Side-chain variation in a minibinder designed against the copper-sensing transcriptional repressor CsoR

The target was CsoR from Ferrimicrobium: MQSIDEPERQAVTDVVDADGSHPDLTQEEADLDRRLSRIEGQVRGIRRMVAEGRDCKELTTQFAAVAKALDRAAINYLTAHLIYCIENPEVARMEGTSIEEVRRLLGRLL

The starting design was a 94-residue minibinder: SLSKEEKEDIAKKLPIMKKDIKGYKKLIKKVEKRIKQAKKEGVDEDDLQFLKKIFNFLKNFLKKLKKDYKNGNVLYADEYSSDLKVFQRLMKKL

Backbone model:
């Protein structure tokens, strides 16, 4: 009997047996949080480089890396969110989210 | 000199990056075919431009992934994999 916890399309039957959470975008949000945490570390690193008097070229390289990391994080998140809105149009409408607006925002970052 | 953990991380992630290069190449071909089909279907210009933006983004990202792979730079390996998966899913919906 292994029927204990099979389920598995998790988002629907996640079970939440217990607590009622809804995991539809939980992994995508966790991925965003991990990317943002890394970006925070990069920003703190830039502050240390400024305090150490590192040269302009070194700092500019780090600014460019942080800007690109933030763009990539936003693109990943909005792409996941667009998929969610396409897959769950009634929920998206009830939340006030426009598929066209998310698609337009994503198109600006691409 | 690289730490033990850094060497282990590189050894784990380089093969994944090589596999993802193949995945991006296949995905880019799928996007190109979708663009050709969209032109035949006469989809509106905004939809067509969105597909073209995806195409160009993936081509540029593959170029960066190939460079990082050649240089042994695994810093963004997880991000390349995650982005591949979400765009694969998106293209199934478009």
């Amino acid at each position: 009997m292994q029927s204990i916890d099979e389920p598995e399309r998790q988002a629907v039957t996640d079970v939440v047996d217990a607590d009622g959470s809804h995991p539809d975008l939980t992994q995508e949000e966790a991925d965003l949080d991990r990317r943002l945490s890394r970006i925070e570390g990069q920003v703190r690193g830039i502050r240390r480089m400024v305090a150490e008097g590192r040269d302009c070229k070194e700092l500019t390289t780090q600014f460019a890396a942080v800007a690109k990391a933030l763009d990539r994080a936003a693109i990943n998140y909005l792409t996941a969110h667009l998929i969610y809105c396409i897959e769950n149009p009634e929920v998206a409408r009830m939340e006030g989210t426009s598929i066209e607006e998310v698609r337009r925002l994503l198109g600006r970052l691409l | 000199s690289l730490s033990k953990e850094e060497k282990e991380d590189i050894a784990k992630k380089l093969p994944i990056m090589k596999k993802d290069i193949k995945g991006y190449k296949k995905l880019i071909k799928k996007v190109e075919k979708r663009i050709k089909q969209a032109k035949k279907e006469g989809v509106d210009e905004d939809d067509l431009q969105f597909l073209k933006k995806i195409f160009n983004f993936l081509k540029n990202f593959l170029k960066k992934l190939k460079k990082d792979y050649k240089n042994g730079n695994v810093l963004y390996a997880d991000e390349y994999s995650s982005d591949l998966k979400v765009f694969q899913r998106l293209m199934k919906k478009l």

The site on CsoR was almost entirely helical. It comprised a basic region (Arg34, Arg35, Arg38, Lys68, Arg72) and a largely nonpolar surface (Ile75, Thr79, Leu82, Ile83, Leu106, Leu110), along with polar residues such as Asp31, Asn76, Glu87 and Arg103. The binder met it with its second and third helices.

Every effect on binding described here came from a computed assessment of modelled structures, not from measurement. Each round compared one mutation with the reference, the best design up to that point.

1. Glutamate 79 in the binder's third helix, which lay against target Arg35 and formed salt bridges with Arg35 and Arg38, was mutated to aspartate. Predicted binding was stronger, and the variant became the reference. Aspartate kept those contacts and added a salt bridge to target Arg34 and a backbone hydrogen bond with Arg35, while binder Leu75 and Tyr76 settled against target Arg38. The shorter side chain probably placed its charge better among the arginines, outweighing a close approach to the target's like-charged Asp31.

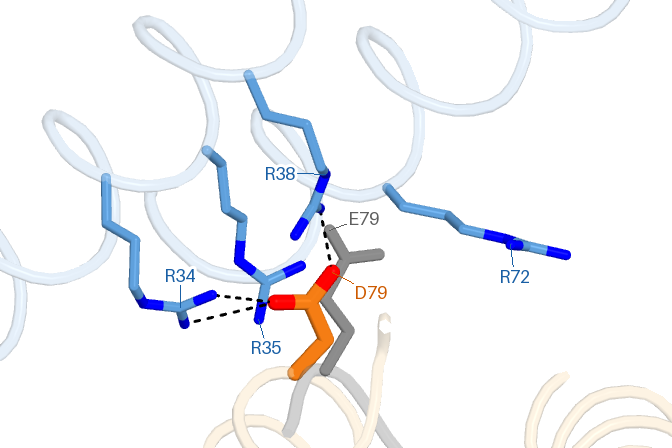
Glutamate 79 (gray) to aspartate (orange) is shown with target Arg34, Arg35 and Arg38 (blue). In every panel, a dashed line is a polar contact in that particular model; the discussion ignores those that don't recur across predictions.

2. The next mutation, valine 86 to isoleucine, enlarged a third-helix residue that rested on target Thr79. It was predicted to be neutral and was not retained. Isoleucine also reached target Glu28, Ala80 and Ile83, but the wider contact brought no evident advantage.

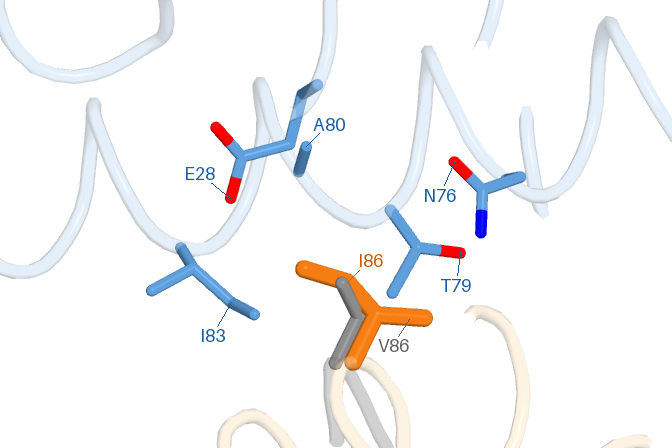
Valine 86 to isoleucine is shown with target Glu28, Thr79, Ala80 and Ile83.

3. One turn further along, binder arginine 89 formed salt bridges with target Glu28 and Glu87 and leaned on Ile83. Its mutation to glutamine left predicted binding about the same, and the reference stood. Glutamine only grazed Ile83, suggesting that the salt bridges had contributed little overall, as is common for ion pairs exposed to water.

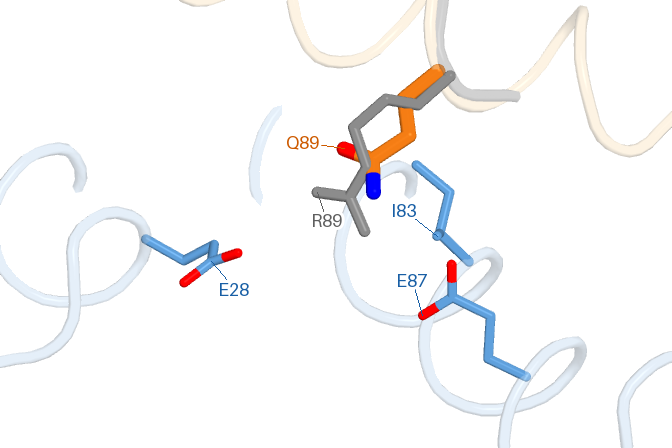
Arginine 89 to glutamine appears beside target Glu28, Ile83 and Glu87.

4. In the binder's first helix, tyrosine 24, which had no persistent contact with CsoR, was mutated to phenylalanine. The predicted effect was negligible, so tyrosine stayed. Phenylalanine likewise lay away from the interface, where removing a hydroxyl presumably mattered little.

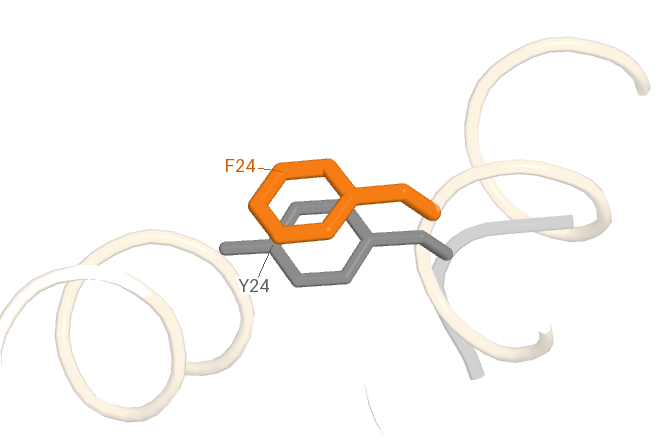
Tyrosine 24 to phenylalanine is shown with no target residue near enough to draw.

5. Leucine 90 to lysine altered a third-helix side chain seated against target Thr79, Leu82 and Ile83. The result was a large predicted loss, and the mutation was discarded. The variant could not be placed reliably on the target, so its contacts were unknown. The likely cause was the cost of burying a charge against a nonpolar patch.

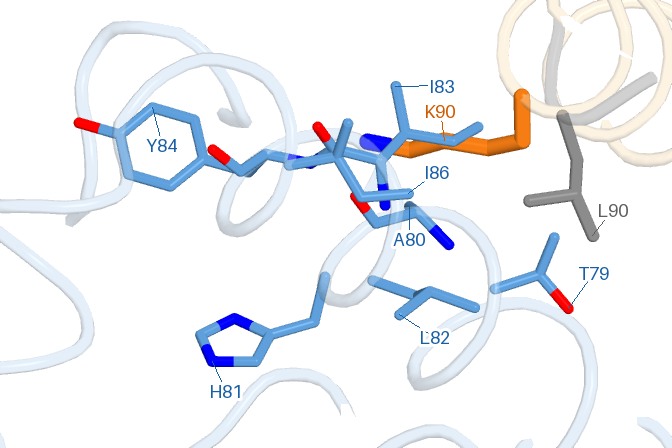
Leucine 90 to lysine is overlaid on the reference pose, near target Thr79, Leu82 and Ile83.

6. Phenylalanine 61, in the binder's second helix, lay against target Arg72 and was mutated to glutamate. This was predicted to boost binding and was carried forward alongside Asp79. Glutamate formed a salt bridge with Arg72, which was apparently better served by an opposite charge than by an aromatic ring.

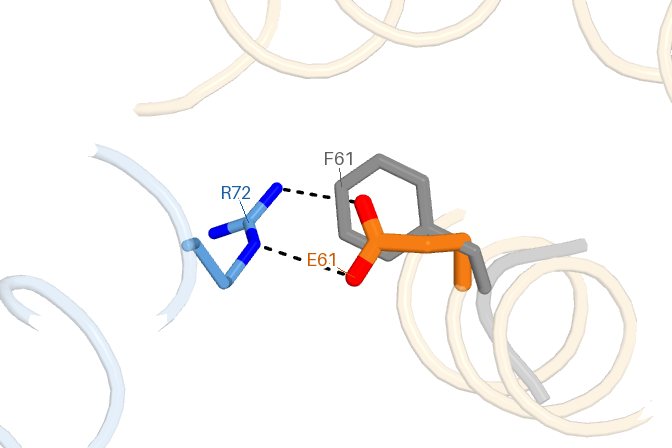
Phenylalanine 61 to glutamate is shown with target Arg72.

7. Earlier in the same helix, aspartate 47 to glutamine replaced a residue that touched target Arg103 and formed a salt bridge with it. Neither a gain nor a loss was predicted, and aspartate was kept. Glutamine made only a glancing contact with Arg103, so this ion pair seemed dispensable.

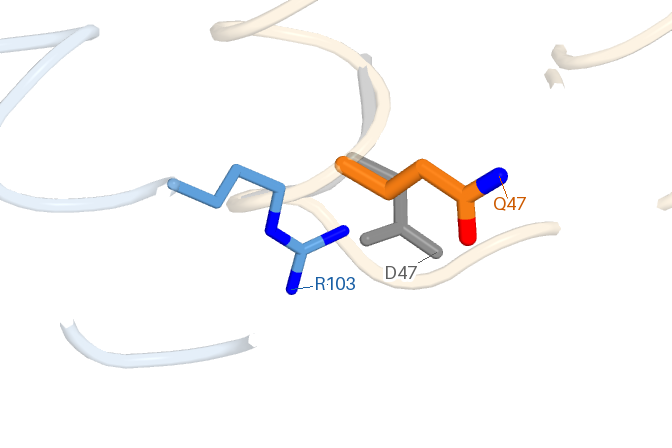
Aspartate 47 to glutamine appears beside target Arg103.

8. Lysine 64 of the binder's second helix, whose positive charge sat close to target Arg72, was mutated to aspartate. The predicted effect was positive, and Asp64 joined Glu61 and Asp79 in the reference. Aspartate formed salt bridges with target Lys68 and Arg72, and binder Tyr76 gained a hydrogen bond to target Gln42. Reversing the charge most likely turned a repulsion into an attraction.

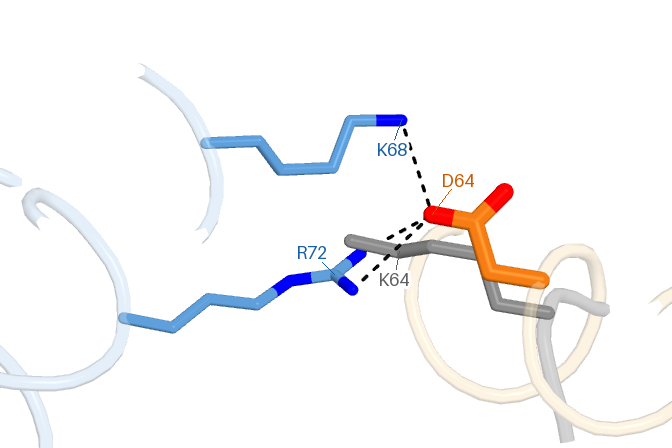
Lysine 64 to aspartate is shown with target Lys68 and Arg72.

9. Binder arginine 89, which in this reference paired with target Glu28 and rested on Ile83, was mutated to asparagine. Predicted binding hardly moved, and the reference was unchanged. Asparagine lost the salt bridge and scarcely reached Ile83, again implying that little depended on these contacts.

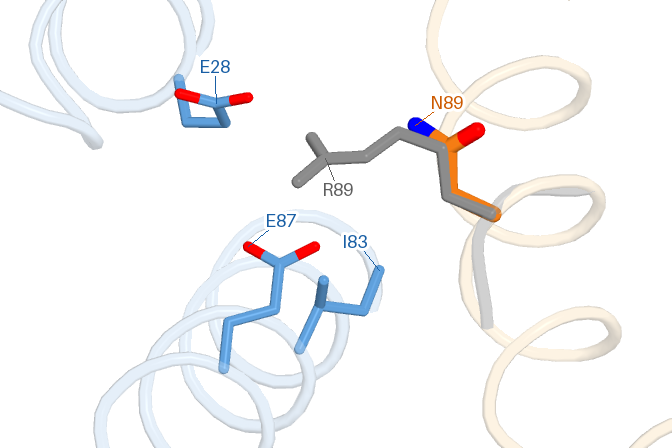
Arginine 89 to asparagine is drawn with target Glu28, Ile83 and Glu87.

10. Aspartate 83, in the binder's third helix, made a salt bridge with target Arg35 and a hydrogen bond with Asn76. Its mutation to tryptophan was predicted to be strongly deleterious and was rejected. The indole lay against target Arg72 and Asn76 without either polar interaction. Binder Ser82 gained a hydrogen bond to Arg35, but binder Phe57 and Glu61 lost their packing against Arg72, as did Leu75 against target Arg38. The bulky ring probably disturbed neighbouring contacts, compounding the loss of charge.

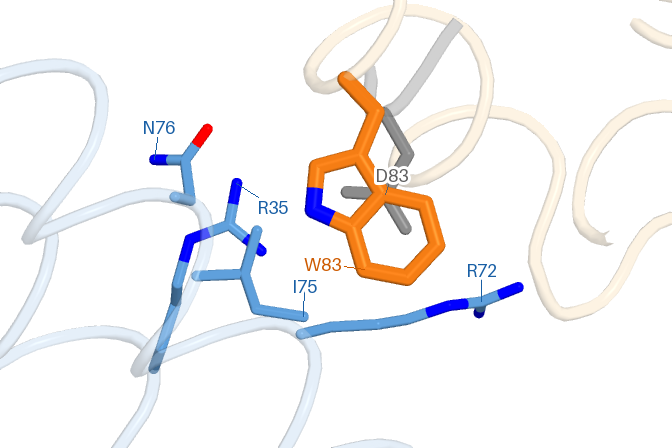
Aspartate 83 to tryptophan is shown with target Arg35, Arg72 and Asn76.

11. Valine 86 to isoleucine was tried again in the current reference, where the binder's valine touched target Thr79 and Ala80. The mutation was once more predicted to be neutral and was set aside. Isoleucine extended the contact to target Ile83, but valine apparently already supplied the useful packing.

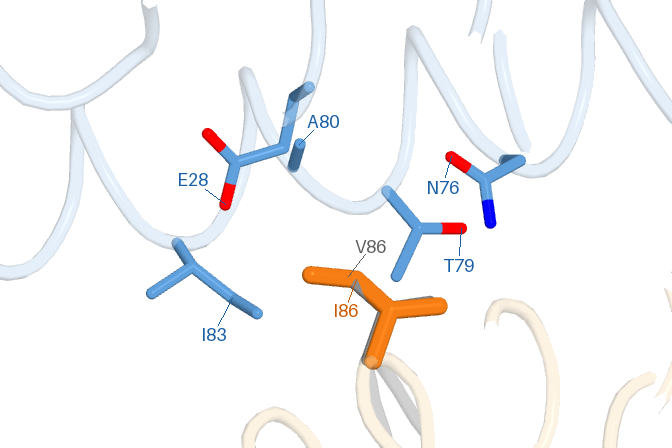
Valine 86 to isoleucine appears beside target Thr79, Ala80 and Ile83.

12. Leucine 75, a binder loop residue resting on target Arg38, was mutated to phenylalanine. Predicted binding was essentially unchanged, and leucine remained. The ring touched target Arg38 and Gln42, while binder Ser82 lost its hydrogen bond to target Asp31. These changes may have cancelled, or each may have been minor.

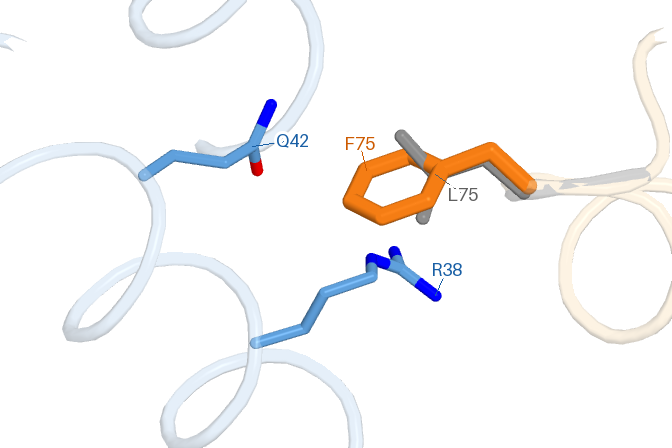
Leucine 75 to phenylalanine is drawn with target Arg38 and Gln42.

13. Aspartate 79 to valine revisited the binder residue that bridged target Arg34, Arg35 and Arg38. Predicted binding was weaker, so aspartate was retained. Valine merely rested against Arg35, and packing was lost between binder Leu75 and Tyr76 and target Arg38, and between binder Phe57 and target Arg72. A new salt bridge from binder Asp78 to Arg38 evidently could not replace a carboxylate set among the arginines.

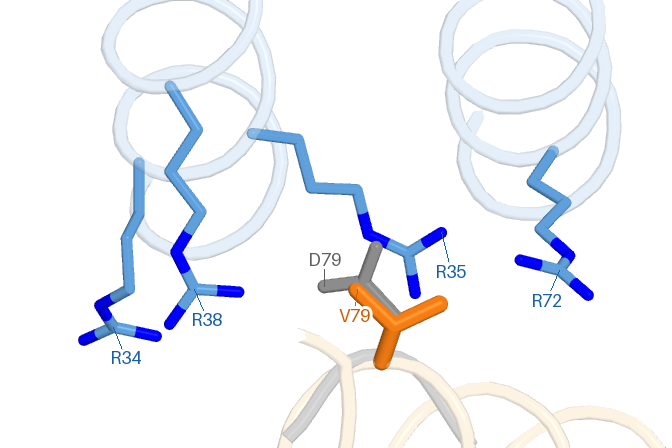
Aspartate 79 to valine is shown with target Arg34, Arg35 and Arg38.

14. Binder aspartate 83, the partner of target Arg35 and Asn76, was mutated to asparagine. This was predicted to diminish binding and was not adopted. Asparagine hydrogen-bonded to both residues but formed no salt bridge, and target Arg72 gained contact with binder Tyr80 while losing it with Phe57. Because the two side chains are nearly the same size, the result pointed to the importance of the charge itself.

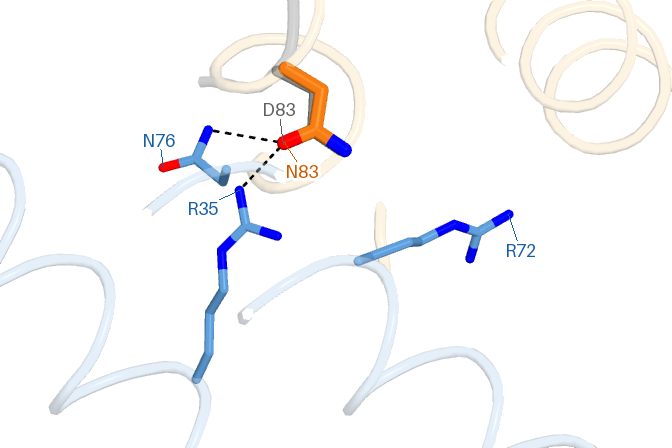
Aspartate 83 to asparagine appears beside target Arg35, Arg72 and Asn76.

15. Phenylalanine 87 to tyrosine added a hydroxyl to a third-helix ring lying on target Ile75 and Thr79. The predicted effect was negative, and the reference stood. Tyrosine kept both contacts and hydrogen-bonded to Thr79, while binder Val86 lost touch with target Ala80. The new bond may not have repaid the cost of stripping water from the hydroxyl and fitting it into a nonpolar contact.

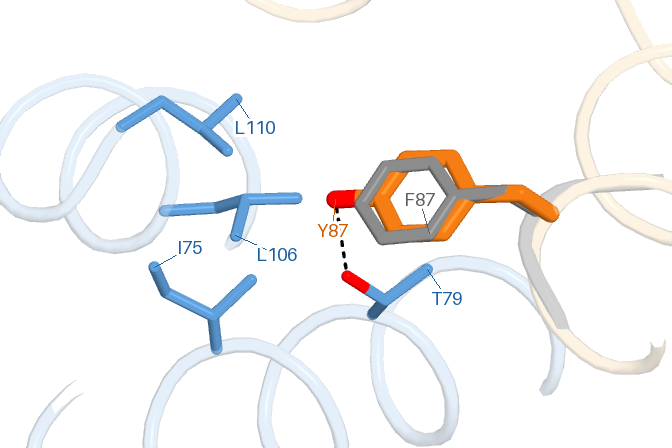
Phenylalanine 87 to tyrosine is drawn with target Ile75, Thr79, Leu106 and Leu110.

16. Aspartate 83 to leucine offered another replacement for the binder residue linking target Arg35 and Asn76. A predicted loss followed, and aspartate stayed. Leucine lay against target Arg72 and Asn76 without polar bonds. Binder Tyr76 lost its contacts with target Arg38 and Gln42, and binder Phe57 its contact with Arg72, although binder Tyr80 and Ser82 gained contacts with Arg72 and Arg35, respectively. Every substitution at position 83 had removed the salt bridge to Arg35, making that the likeliest shared cause.

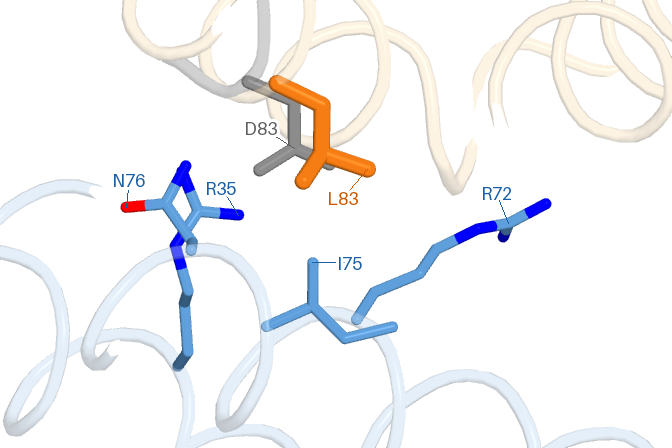
Aspartate 83 to leucine is shown with target Arg35, Arg72 and Asn76.

17. Arginine 89 to glutamate reversed the charge of the binder residue that paired with target Glu28 and touched Ile83. It was predicted to be neutral and was not carried forward. Glutamate still rested on Ile83 but approached the target's like-charged Glu87, and binder Val86 lost contact with target Ala80. Tolerance of positive, neutral and negative side chains suggested that charge mattered little here.

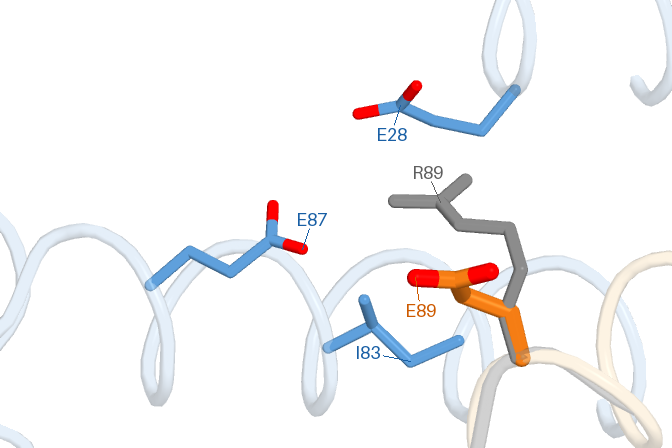
Arginine 89 to glutamate appears beside target Glu28, Ile83 and Glu87.

The best design overall was the reference established in round 8, which combined phenylalanine 61 to glutamate, lysine 64 to aspartate and glutamate 79 to aspartate. Its predicted binding was far stronger than that of the starting design, and its interface was modelled with confidence.

Its sequence was: SLSKEEKEDIAKKLPIMKKDIKGYKKLIKKVEKRIKQAKKEGVDEDDLQFLKKIFNFLKNELKDLKKDYKNGNVLYADDYSSDLKVFQRLMKKL

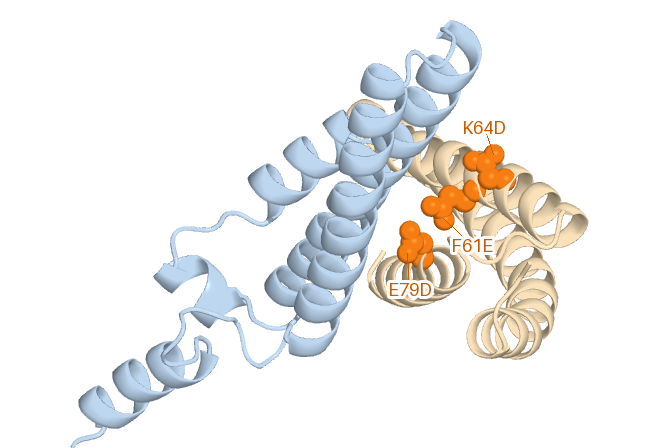
The final complex is shown with the target in pale blue, the binder in pale orange and the side chains that differ from the start as orange spheres.

Taken together, the predictions favored acidic binder side chains opposite the basic region of CsoR: glutamate at 61 and aspartate at 64 near target Arg72 and Lys68, aspartate at 79 among Arg34, Arg35 and Arg38, and aspartate at 83 between Arg35 and Asn76. Length appeared to matter as well as charge, since aspartate outranked glutamate at 79.

Against the nonpolar surface, the predictions favored keeping binder Phe87 and Leu90 hydrophobic. Binder Phe50 and Phe57 also covered this surface, but were never varied. Binder positions 47 and 89 tolerated the loss of their salt bridges, and larger side chains at 75 and 86 brought no predicted benefit. The choices to avoid were lysine at 64 or 90, valine at 79, a ring hydroxyl at 87, and an uncharged residue at 83, above all one as bulky as tryptophan.